Biochemist: Which surface of the target does this nanobody cover?

Structural biologist: It lies across several strands of ferrous iron transport protein A from Actinomycetes, reaching the adjoining loops and the end of a helix. The structures and outcomes we discuss are predictions from a model, plausible but unconfirmed by experiment.

Biochemist: The target sequence is: MATPAEFLKATTSGTRVVVRHLIEDGRATDSLGYFHLADETHCVVATQRGLETIELAKVIAAKEIPPPPAPRPRAGSAPGSPE

The starting nanobody is: EVQLVESGGGLVQAGGSLRLFCAASGFTVSTRLMAWLRQAPGKRREWVADIASNGNTNYADSVKDRFTISRDNAKNTVSLQMNSLKPEDTAIYFCARIDLSLVRNPDNLNEGAAYWGQGTQVTVSS

This is the structural model for those sequences.
Amino acid sequence: MATPAEFLKATTSGTRVVVRHLIEDGRATDSLGYFHLADETHCVVATQRGLETIELAKVIAAKEIPPPPAPRPRAGSAPGSPE
Amino acid sequence: EVQLVESGGGLVQAGGSLRLFCAASGFTVSTRLMAWLRQAPGKRREWVADIASNGNTNYADSVKDRFTISRDNAKNTVSLQMNSLKPEDTAIYFCARIDLSLVRNPDNLNEGAAYWGQGTQVTVSS
């Protein structure tokens, strides 16, 4: 069974992940985004707020999650929508 | 002693190709996150491409689909194949071993370049 760090180090760039990790005040937080790269001690995840560098030793859970649903087609949009 | 020696640079016309090589000693490239960085005169150093120990690769948007990073574990080298070269690719290219623990600002992954060589000049003429 892979540890969260082993999972992240094996993850393909571009995979959507959630990474639960400890932060400086001892609380846990989730970083949700697209896995970018890792070395032996850290990984980088591209979140909506930007790139985050996460220390693997502080990761307590990580998993792949599905991409967000595609935006719905605009075929039924009312005339006069902002351009 | 960790050493990185870049080679393969030169003058090439736009649309041409070059292949850069990075010879590493003092460590095994397949166990590290390795990157190609470049710096044009008067500009900040730019992350170009990287290859992780598991073989995953990433590219800057400006070079995606034109450049390919690879490694030869038997020769302990990292290479950068550069196709469809443009004048804006003109720069000194550096091979680097990355240590992400050195990165303070995640928007500047160049901070993680713990070791790099003296670089090899690539000049693309119009």
């Amino acid at each position: 069974m892979a540890t969260p760090a082993e999972f992240l180090k094996a993850t393909t760039s571009g995979t959507r992940v959630v990474v639960r990790h400890l932060i400086e005040d001892g609380r846990a937080t989730d970083s949700l985004g697209y896995f970018h790269l890792a070395d032996e001690t850290h990984c980088v995840v591209a979140t909506q707020r930007g790139l985050e560098t996460i220390e693997l030793a502080k990761v307590i859970a990580a998993k792949e999650i599905p991409p967000p649903p595609a935006p719905r087609p605009r075929a039924g949009s009312a005339p006069g929508s902002p351009e | 002693e960790v050493q990185l020696v870049e080679s393969g640079g030169g003058l090439v016309q736009a649309g041409g190709s070059l292949r850069l090589f990075c010879a590493a000693s003092g460590f095994t490239v397949s166990t590290r996150l390795m990157a190609w960085l470049r710096q044009a005169p008067g500009k900040r150093r730019e992350w170009v491409a990287d290859i992780a120990s598991n073989g995953n690769t990433n590219y800057a948007d400006s070079v995606k689909d034109r450049f390919t990073i690879s490694r030869d574990n038997a020769k302990n080298t990292v290479s950068l194949q550069m196709n469809s070269l443009k004048p804006e690719d003109t720069a000194i290219y550096f091979c680097a071993r990355i240590d992400l623990s050195l990165v303070r600002n995640p928007d500047n992954l160049n901070e993680g370049a713990a070791y790099w060589g003296q670089g090899t000049q690539v000049t693309v003429s119009s």

Numbering runs sequentially along each chain, with no antibody scheme. Is the prediction a gain, a loss or no change from N54H?

Structural biologist: A gain. Asn54, in the binder's CDR2, hydrogen-bonds to the backbone of target Lys9. Histidine keeps that bond and also lays its ring against Lys9 and Ala10, which may account for the improvement. This mutant becomes the parent, the design on which further mutations are made.

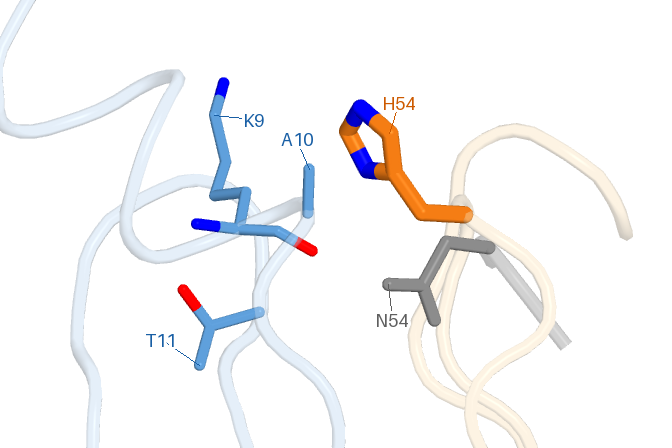
N54H beside target Lys9, Ala10 and Thr11, with the old side chain gray, the new one orange and target residues blue. Only one of the repeated predictions is pictured each time, with dashes for its possible hydrogen bonds; the text counts only contacts that most of the models share.

Biochemist: Does L33I confer improved recognition of the target?

Structural biologist: No, predicted recognition worsens sharply. Leu33 in CDR1 rests against target Leu37 and Asp39, whereas the mutant has no reliable placement on the target. Isoleucine is just as large and hydrophobic but branches nearer the backbone, so shape seems to matter here.

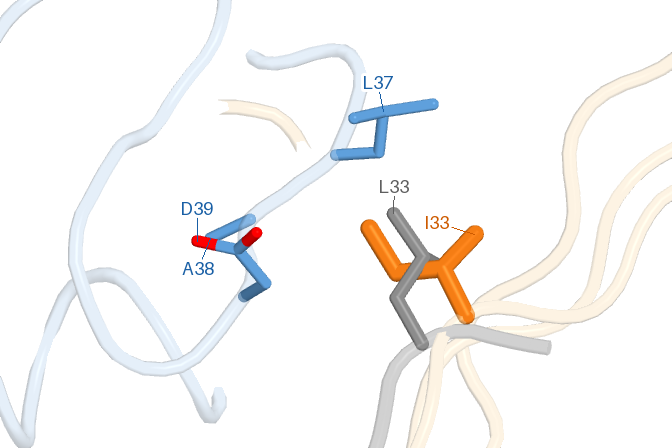
L33I with target Leu37, Ala38 and Asp39.

Biochemist: Does L33V/L100F/L109I improve binding?

Structural biologist: No, it makes predicted binding far worse. Besides replacing Leu33, it alters two CDR3 leucines. Leu100 nestles among target Leu37, Ala38, Asp39, His42 and Val44, while Leu109 grazes target His36, Leu37 and Val44. No dependable complex emerges, and the loss can't be assigned to any one mutation.

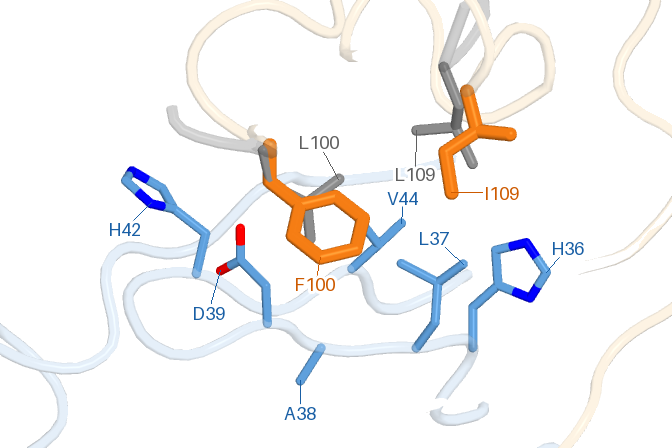
L100F and L109I overlaid on the parent's pose, with target His36, Leu37, Ala38, Asp39, His42 and Val44.

Biochemist: Does the S101Q mutant hold onto the target as well as the parent?

Structural biologist: No, it is expected to hold on much less well. Ser101 in CDR3 only brushes target Thr41 and His42, yet with glutamine the binding mode becomes uncertain. Such light contacts don't explain so large a loss.

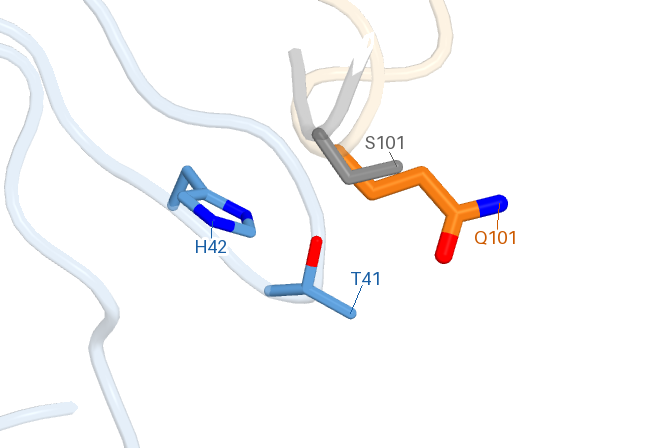
S101Q overlaid on the parent's pose, near target Thr41 and His42.

Biochemist: Does T31R/V103I/D107Q give the target a stronger partner than the parent?

Structural biologist: Yes, a stronger one in the model. In CDR3, Asp107 hardly reaches target Leu51, but Gln107 packs against Gly50 and Leu51 and hydrogen-bonds to the Leu51 backbone. The binder's Leu109 also settles onto target Val44 and Leu51. Binder positions 31 in CDR1 and 103 in CDR3 only skim target Glu40 and Thr53, respectively, before and after. A longer, neutral amide plausibly suits this uncharged patch better than aspartate, though the three mutations aren't separated here. All three enter the parent.

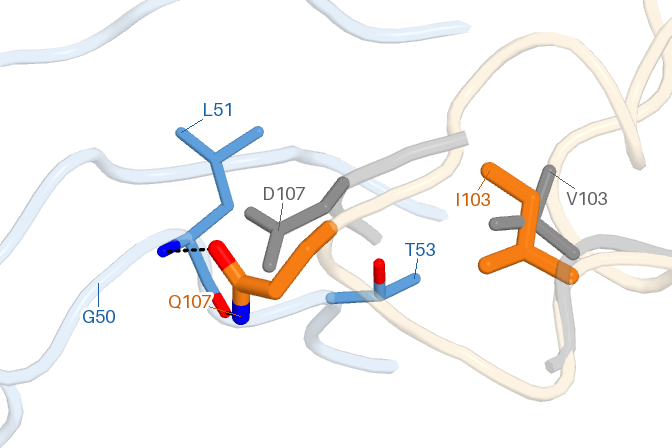
D107Q and V103I with target Gly50, Leu51 and Thr53.

Biochemist: For A52M, what is the direction of any change in binding?

Structural biologist: Steeply downward, by prediction. Ala52 in CDR2 just grazes target Ala38, while methionine reaches Phe35 and Leu37. New contacts needn't mean a better fit, and accommodating this much bulk may disturb the surrounding interface.

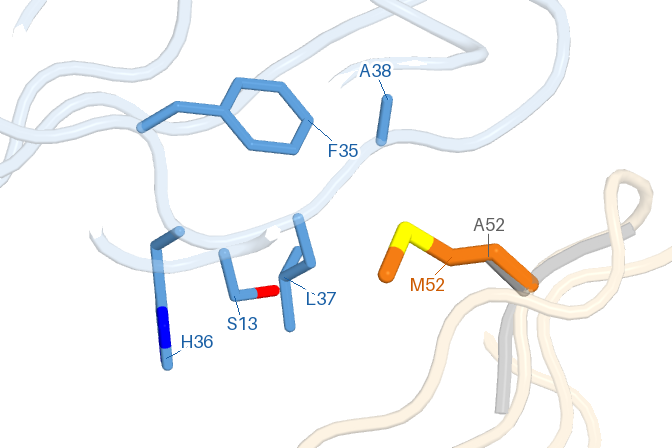
A52M with target Ser13, Phe35, His36, Leu37 and Ala38.

Biochemist: Gain, loss or no change from the reversion H54N?

Structural biologist: Essentially no predicted change. Asparagine keeps the bond to the target's Lys9 backbone but gives up the packing against Lys9 and Ala10. Binder Ser53 loses a hydrogen bond to target Glu40, and binder Asn56 trades a bond to the Ala10 backbone for packing against Thr12. Histidine's advantage apparently depends on the rest of the design. The parent keeps His54.

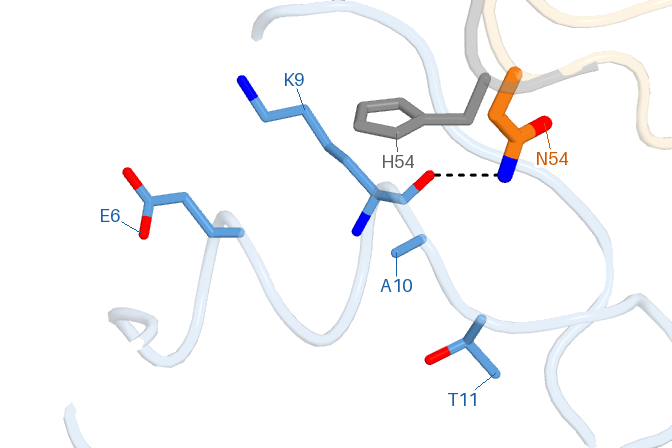
H54N with target Glu6, Lys9, Ala10 and Thr11.

Biochemist: Is recognition of the target improved by A52V?

Structural biologist: No, modelled recognition is far worse. Alanine sits lightly by target Ala38, and with valine the nanobody can't be placed with confidence. Taken with methionine, this suggests little room at binder position 52.

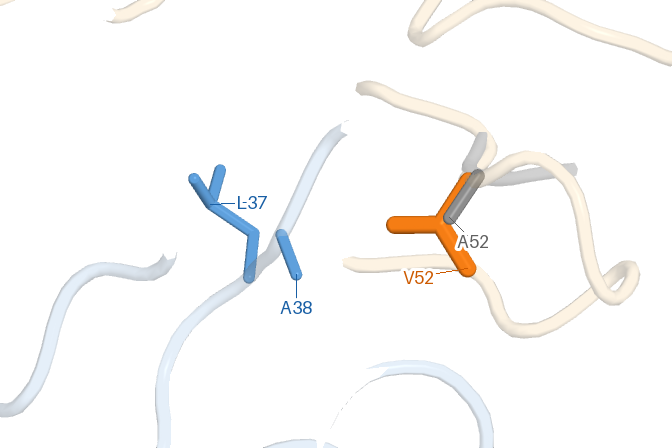
A52V overlaid on the parent's pose, beside target Leu37 and Ala38.

Biochemist: Does Q107G improve binding?

Structural biologist: No, computed binding is much worse. Glycine removes the side chain that lies against target Gly50 and Leu51 and bonds to the Leu51 backbone, and no convincing complex remains. That supports a role for Gln107, although glycine may also loosen CDR3.

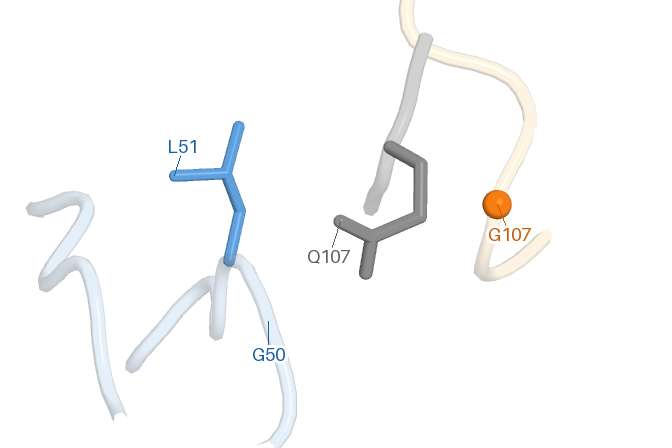
Q107G overlaid on the parent's pose, with target Gly50 and Leu51.

Biochemist: Does the L109S mutant hold on as well as before?

Structural biologist: No, its predicted hold is far weaker. The binder's Leu109 covers target Val44 and Leu51, while the serine mutant finds no settled position. A small polar side chain is probably a poor match for those two hydrophobic residues.

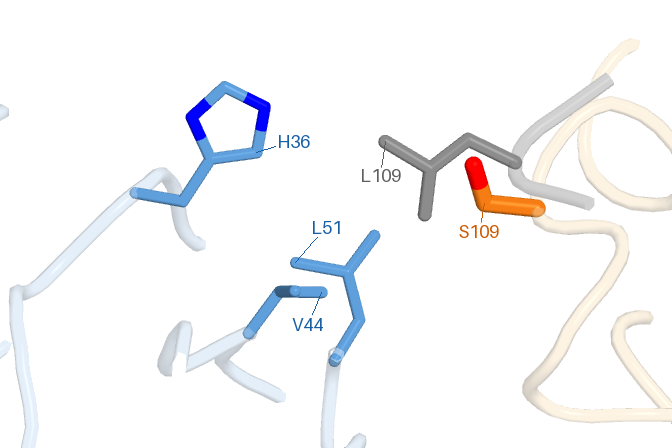
L109S overlaid on the parent's pose, with target His36, Val44 and Leu51.

Biochemist: Could you tell me whether N110L gives the target a stronger partner?

Structural biologist: Yes, it is predicted to be stronger. Neither asparagine nor leucine at this CDR3 position makes a lasting contact with the target, so the contacts offer no explanation. Leu110 is carried into the parent.

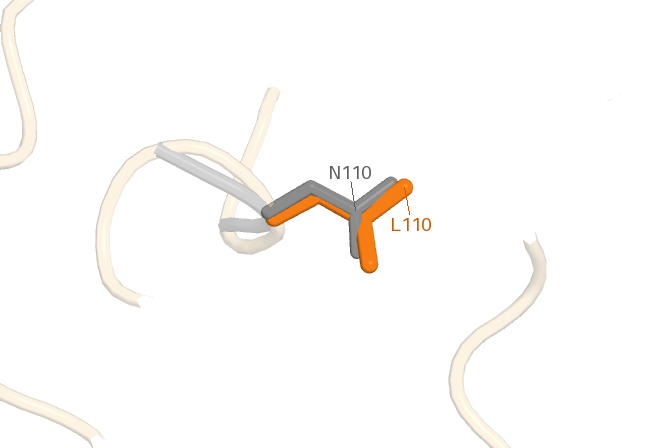
N110L, with no target residue near enough to be drawn.

Biochemist: Which way, if any, does binding move with N56W/L100R/Q107N?

Structural biologist: Far downward in the model. In the parent, Asn56 hydrogen-bonds to the backbone of target Lys9, Ala10 and Thr11, Leu100 sits by target Leu37 and Val44, and Gln107 bonds to the target's Leu51 backbone. The mutant has no trustworthy pose. Added bulk at 56, charge at 100 or shorter reach at 107 could each be responsible.

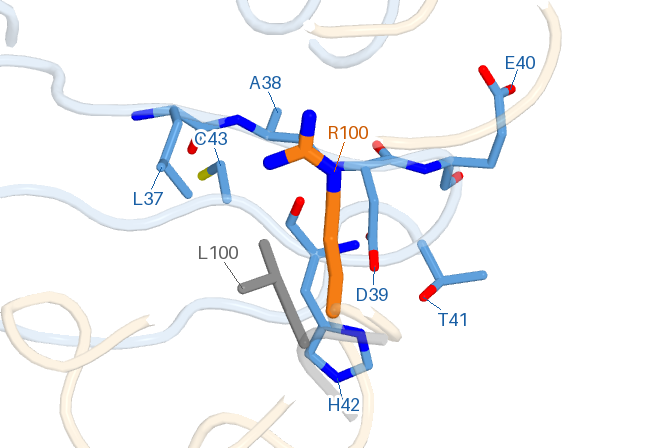
L100R overlaid on the parent's pose, with target residues Leu37 through Cys43.

Biochemist: Gain, loss or no change from P106M?

Structural biologist: A large predicted loss. In the current parent, Pro106 of CDR3 only skims target Leu51 and Thr53. Methionine packs against both, so the contacts don't account for the drop. Proline restricts the backbone, and may help hold the loop in shape.

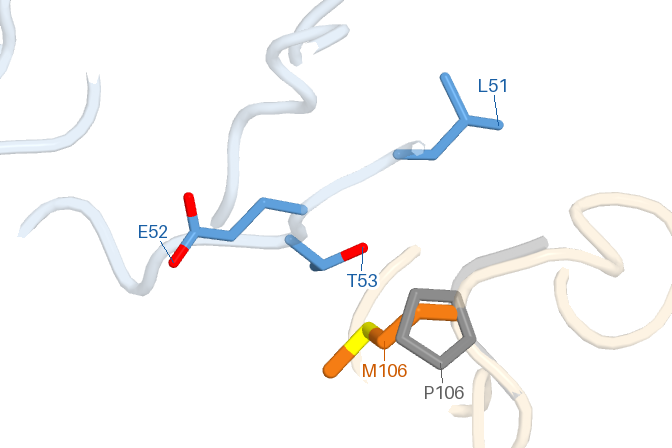
P106M with target Leu51, Glu52 and Thr53.

Biochemist: Does A52S confer improved recognition?

Structural biologist: Yes, predicted recognition improves. Like alanine, serine only brushes target Ala38, and binder Asn56 actually loses its bond to the target's Lys9 backbone. Serine is presumably small enough to fit where valine and methionine aren't, but the contacts don't show why it beats alanine. Ser52 joins the parent.

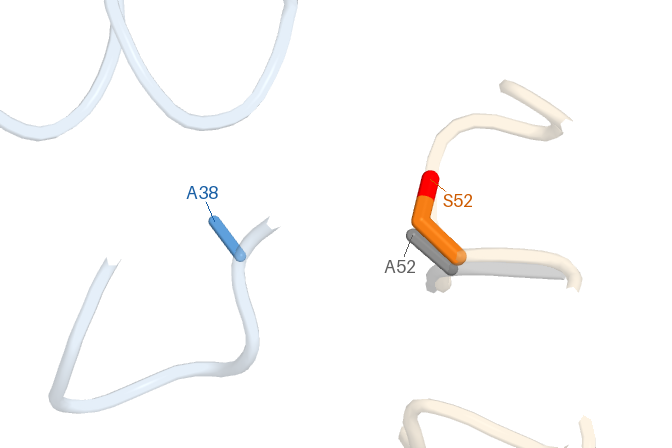
A52S beside target Ala38.

Biochemist: Does L33F improve binding to the target?

Structural biologist: No, binding is expected to be far worse. Leucine's packing against target Leu37 and Asp39 gives way to an ill-defined complex. With both isoleucine and an aromatic ring faring badly, the site appears to favor leucine's particular shape.

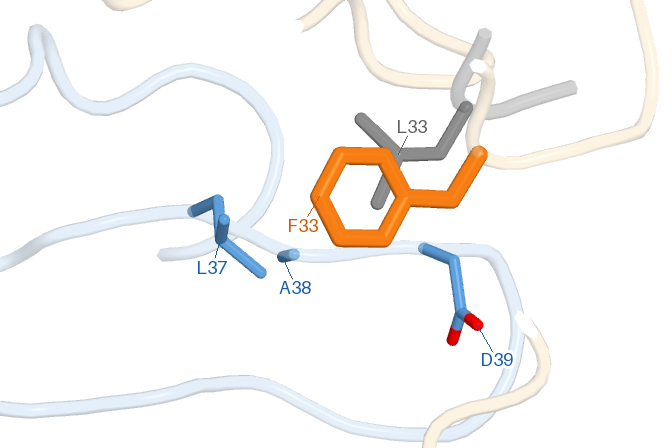
L33F with target Leu37, Ala38 and Asp39.

Biochemist: Does the L100Y mutant hold the target as well as the parent does?

Structural biologist: No, much less well by prediction. Leu100 fits against target Leu37, Ala38, Asp39, His42 and Val44, with its own backbone hydrogen-bonded to Asp39. With tyrosine there is no reliable arrangement, probably because the large, rigid ring can't occupy the same space.

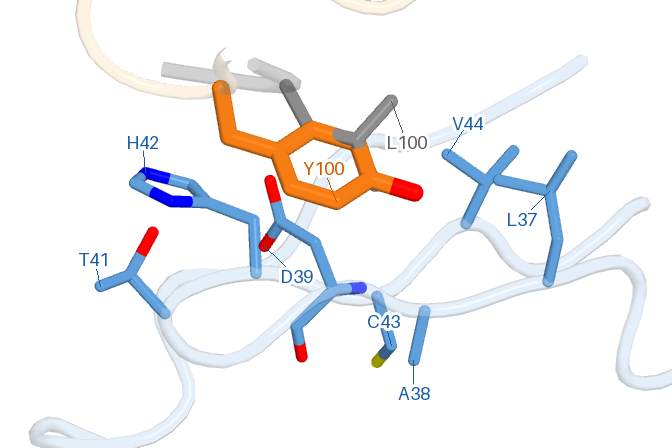
L100Y overlaid on the parent's pose, among target residues including Leu37, Asp39, His42 and Val44.

Biochemist: Would D50N/N58H/L100V make a stronger partner?

Structural biologist: No, a far weaker one in the model. In CDR2, Asp50 grazes target Leu37, while Asn58 hydrogen-bonds to target Ser13 and to both the side chain and backbone of His36, against which it also packs. The mutant can't be positioned reliably. Histidine may break that network, and valine may fall short of Leu100's contacts, but none of the three mutations is isolated.

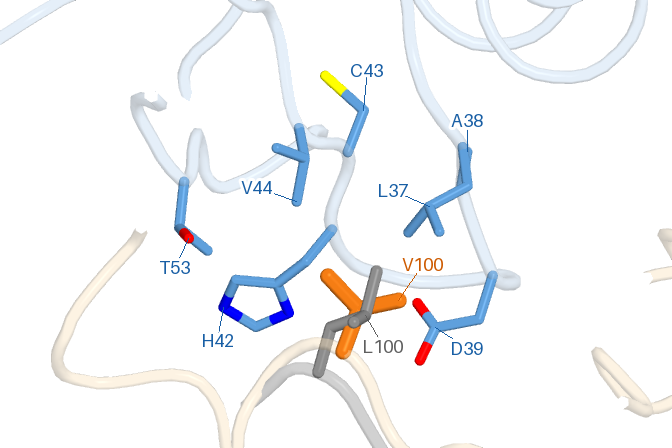
L100V with target Leu37, Ala38, Asp39, His42, Cys43, Val44 and Thr53.

Biochemist: For S101H, what is the direction of any change?

Structural biologist: Predicted binding stays about level. Ser101 lightly touches target Asp39, Thr41 and His42, and histidine brushes only His42. The binder's Asp99 is no longer close to the like charge of target Asp39, but no net benefit follows. Since histidine is tolerated, size alone is unlikely to explain the glutamine result. The parent keeps Ser101.

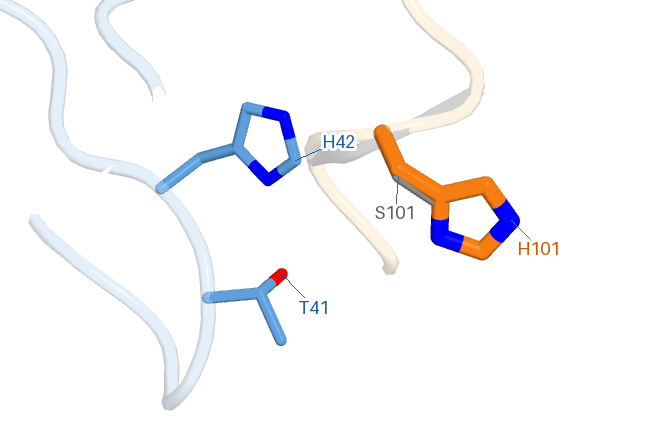
S101H with target Thr41 and His42.

Biochemist: Gain, loss or no change from P106L?

Structural biologist: A large computed loss. Proline's glancing contacts with target Leu51 and Thr53 are replaced by leucine packing against Thr53. As with methionine, closer contact accompanies a worse result, which again suggests that proline matters for loop shape.

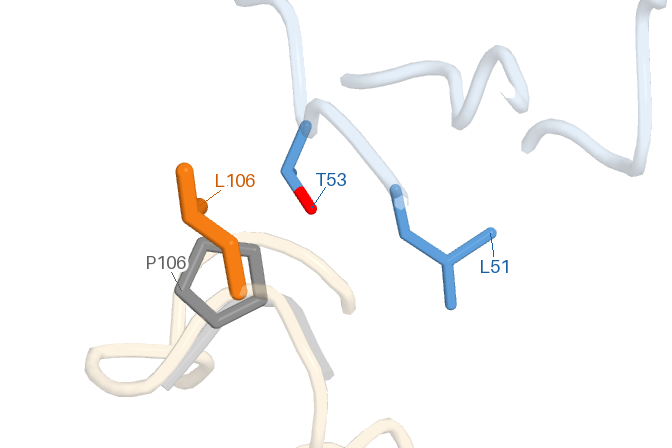
P106L with target Leu51 and Thr53.

Biochemist: Which design comes out best overall?

Structural biologist: The one carrying T31R/A52S/N54H/V103I/D107Q/N110L, which is predicted to bind far better than the starting nanobody and has a confidently modelled interface.

Its sequence is: EVQLVESGGGLVQAGGSLRLFCAASGFTVSRRLMAWLRQAPGKRREWVADISSHGNTNYADSVKDRFTISRDNAKNTVSLQMNSLKPEDTAIYFCARIDLSLIRNPQNLLEGAAYWGQGTQVTVSS

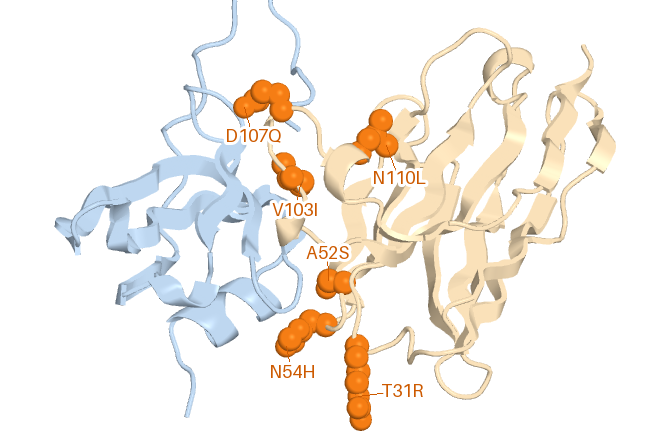
The whole final complex, with the target pale blue, the binder pale orange and side chains that differ from the start as orange spheres.

Biochemist: So what does this target want from a binder?

Structural biologist: The predictions favor three binder leucines over the target's strands: Leu33 against Leu37 and Asp39, Leu100 among Leu37, Ala38, Asp39, His42 and Val44, and Leu109 against Val44 and Leu51. Around them, neutral polar side chains supply hydrogen bonds. Gln107 reaches the target's Leu51 backbone, Asn58 its Ser13 and His36, Asn56 its Thr11 backbone, and Ser53 its Glu40. His54 bonds to the target's Lys9 backbone, though asparagine does about as well in a later parent.

Some preferences involve little direct contact: a small residue at binder position 52, ideally serine, along with proline at 106 and leucine over asparagine at 110. The predictions argue against isoleucine or phenylalanine at 33, tyrosine at 100, bulk at 52, glutamine at 101, and stripping back the side chains at 107 or 109. On this surface they favor a well-matched shape over simply adding hydrophobic contact.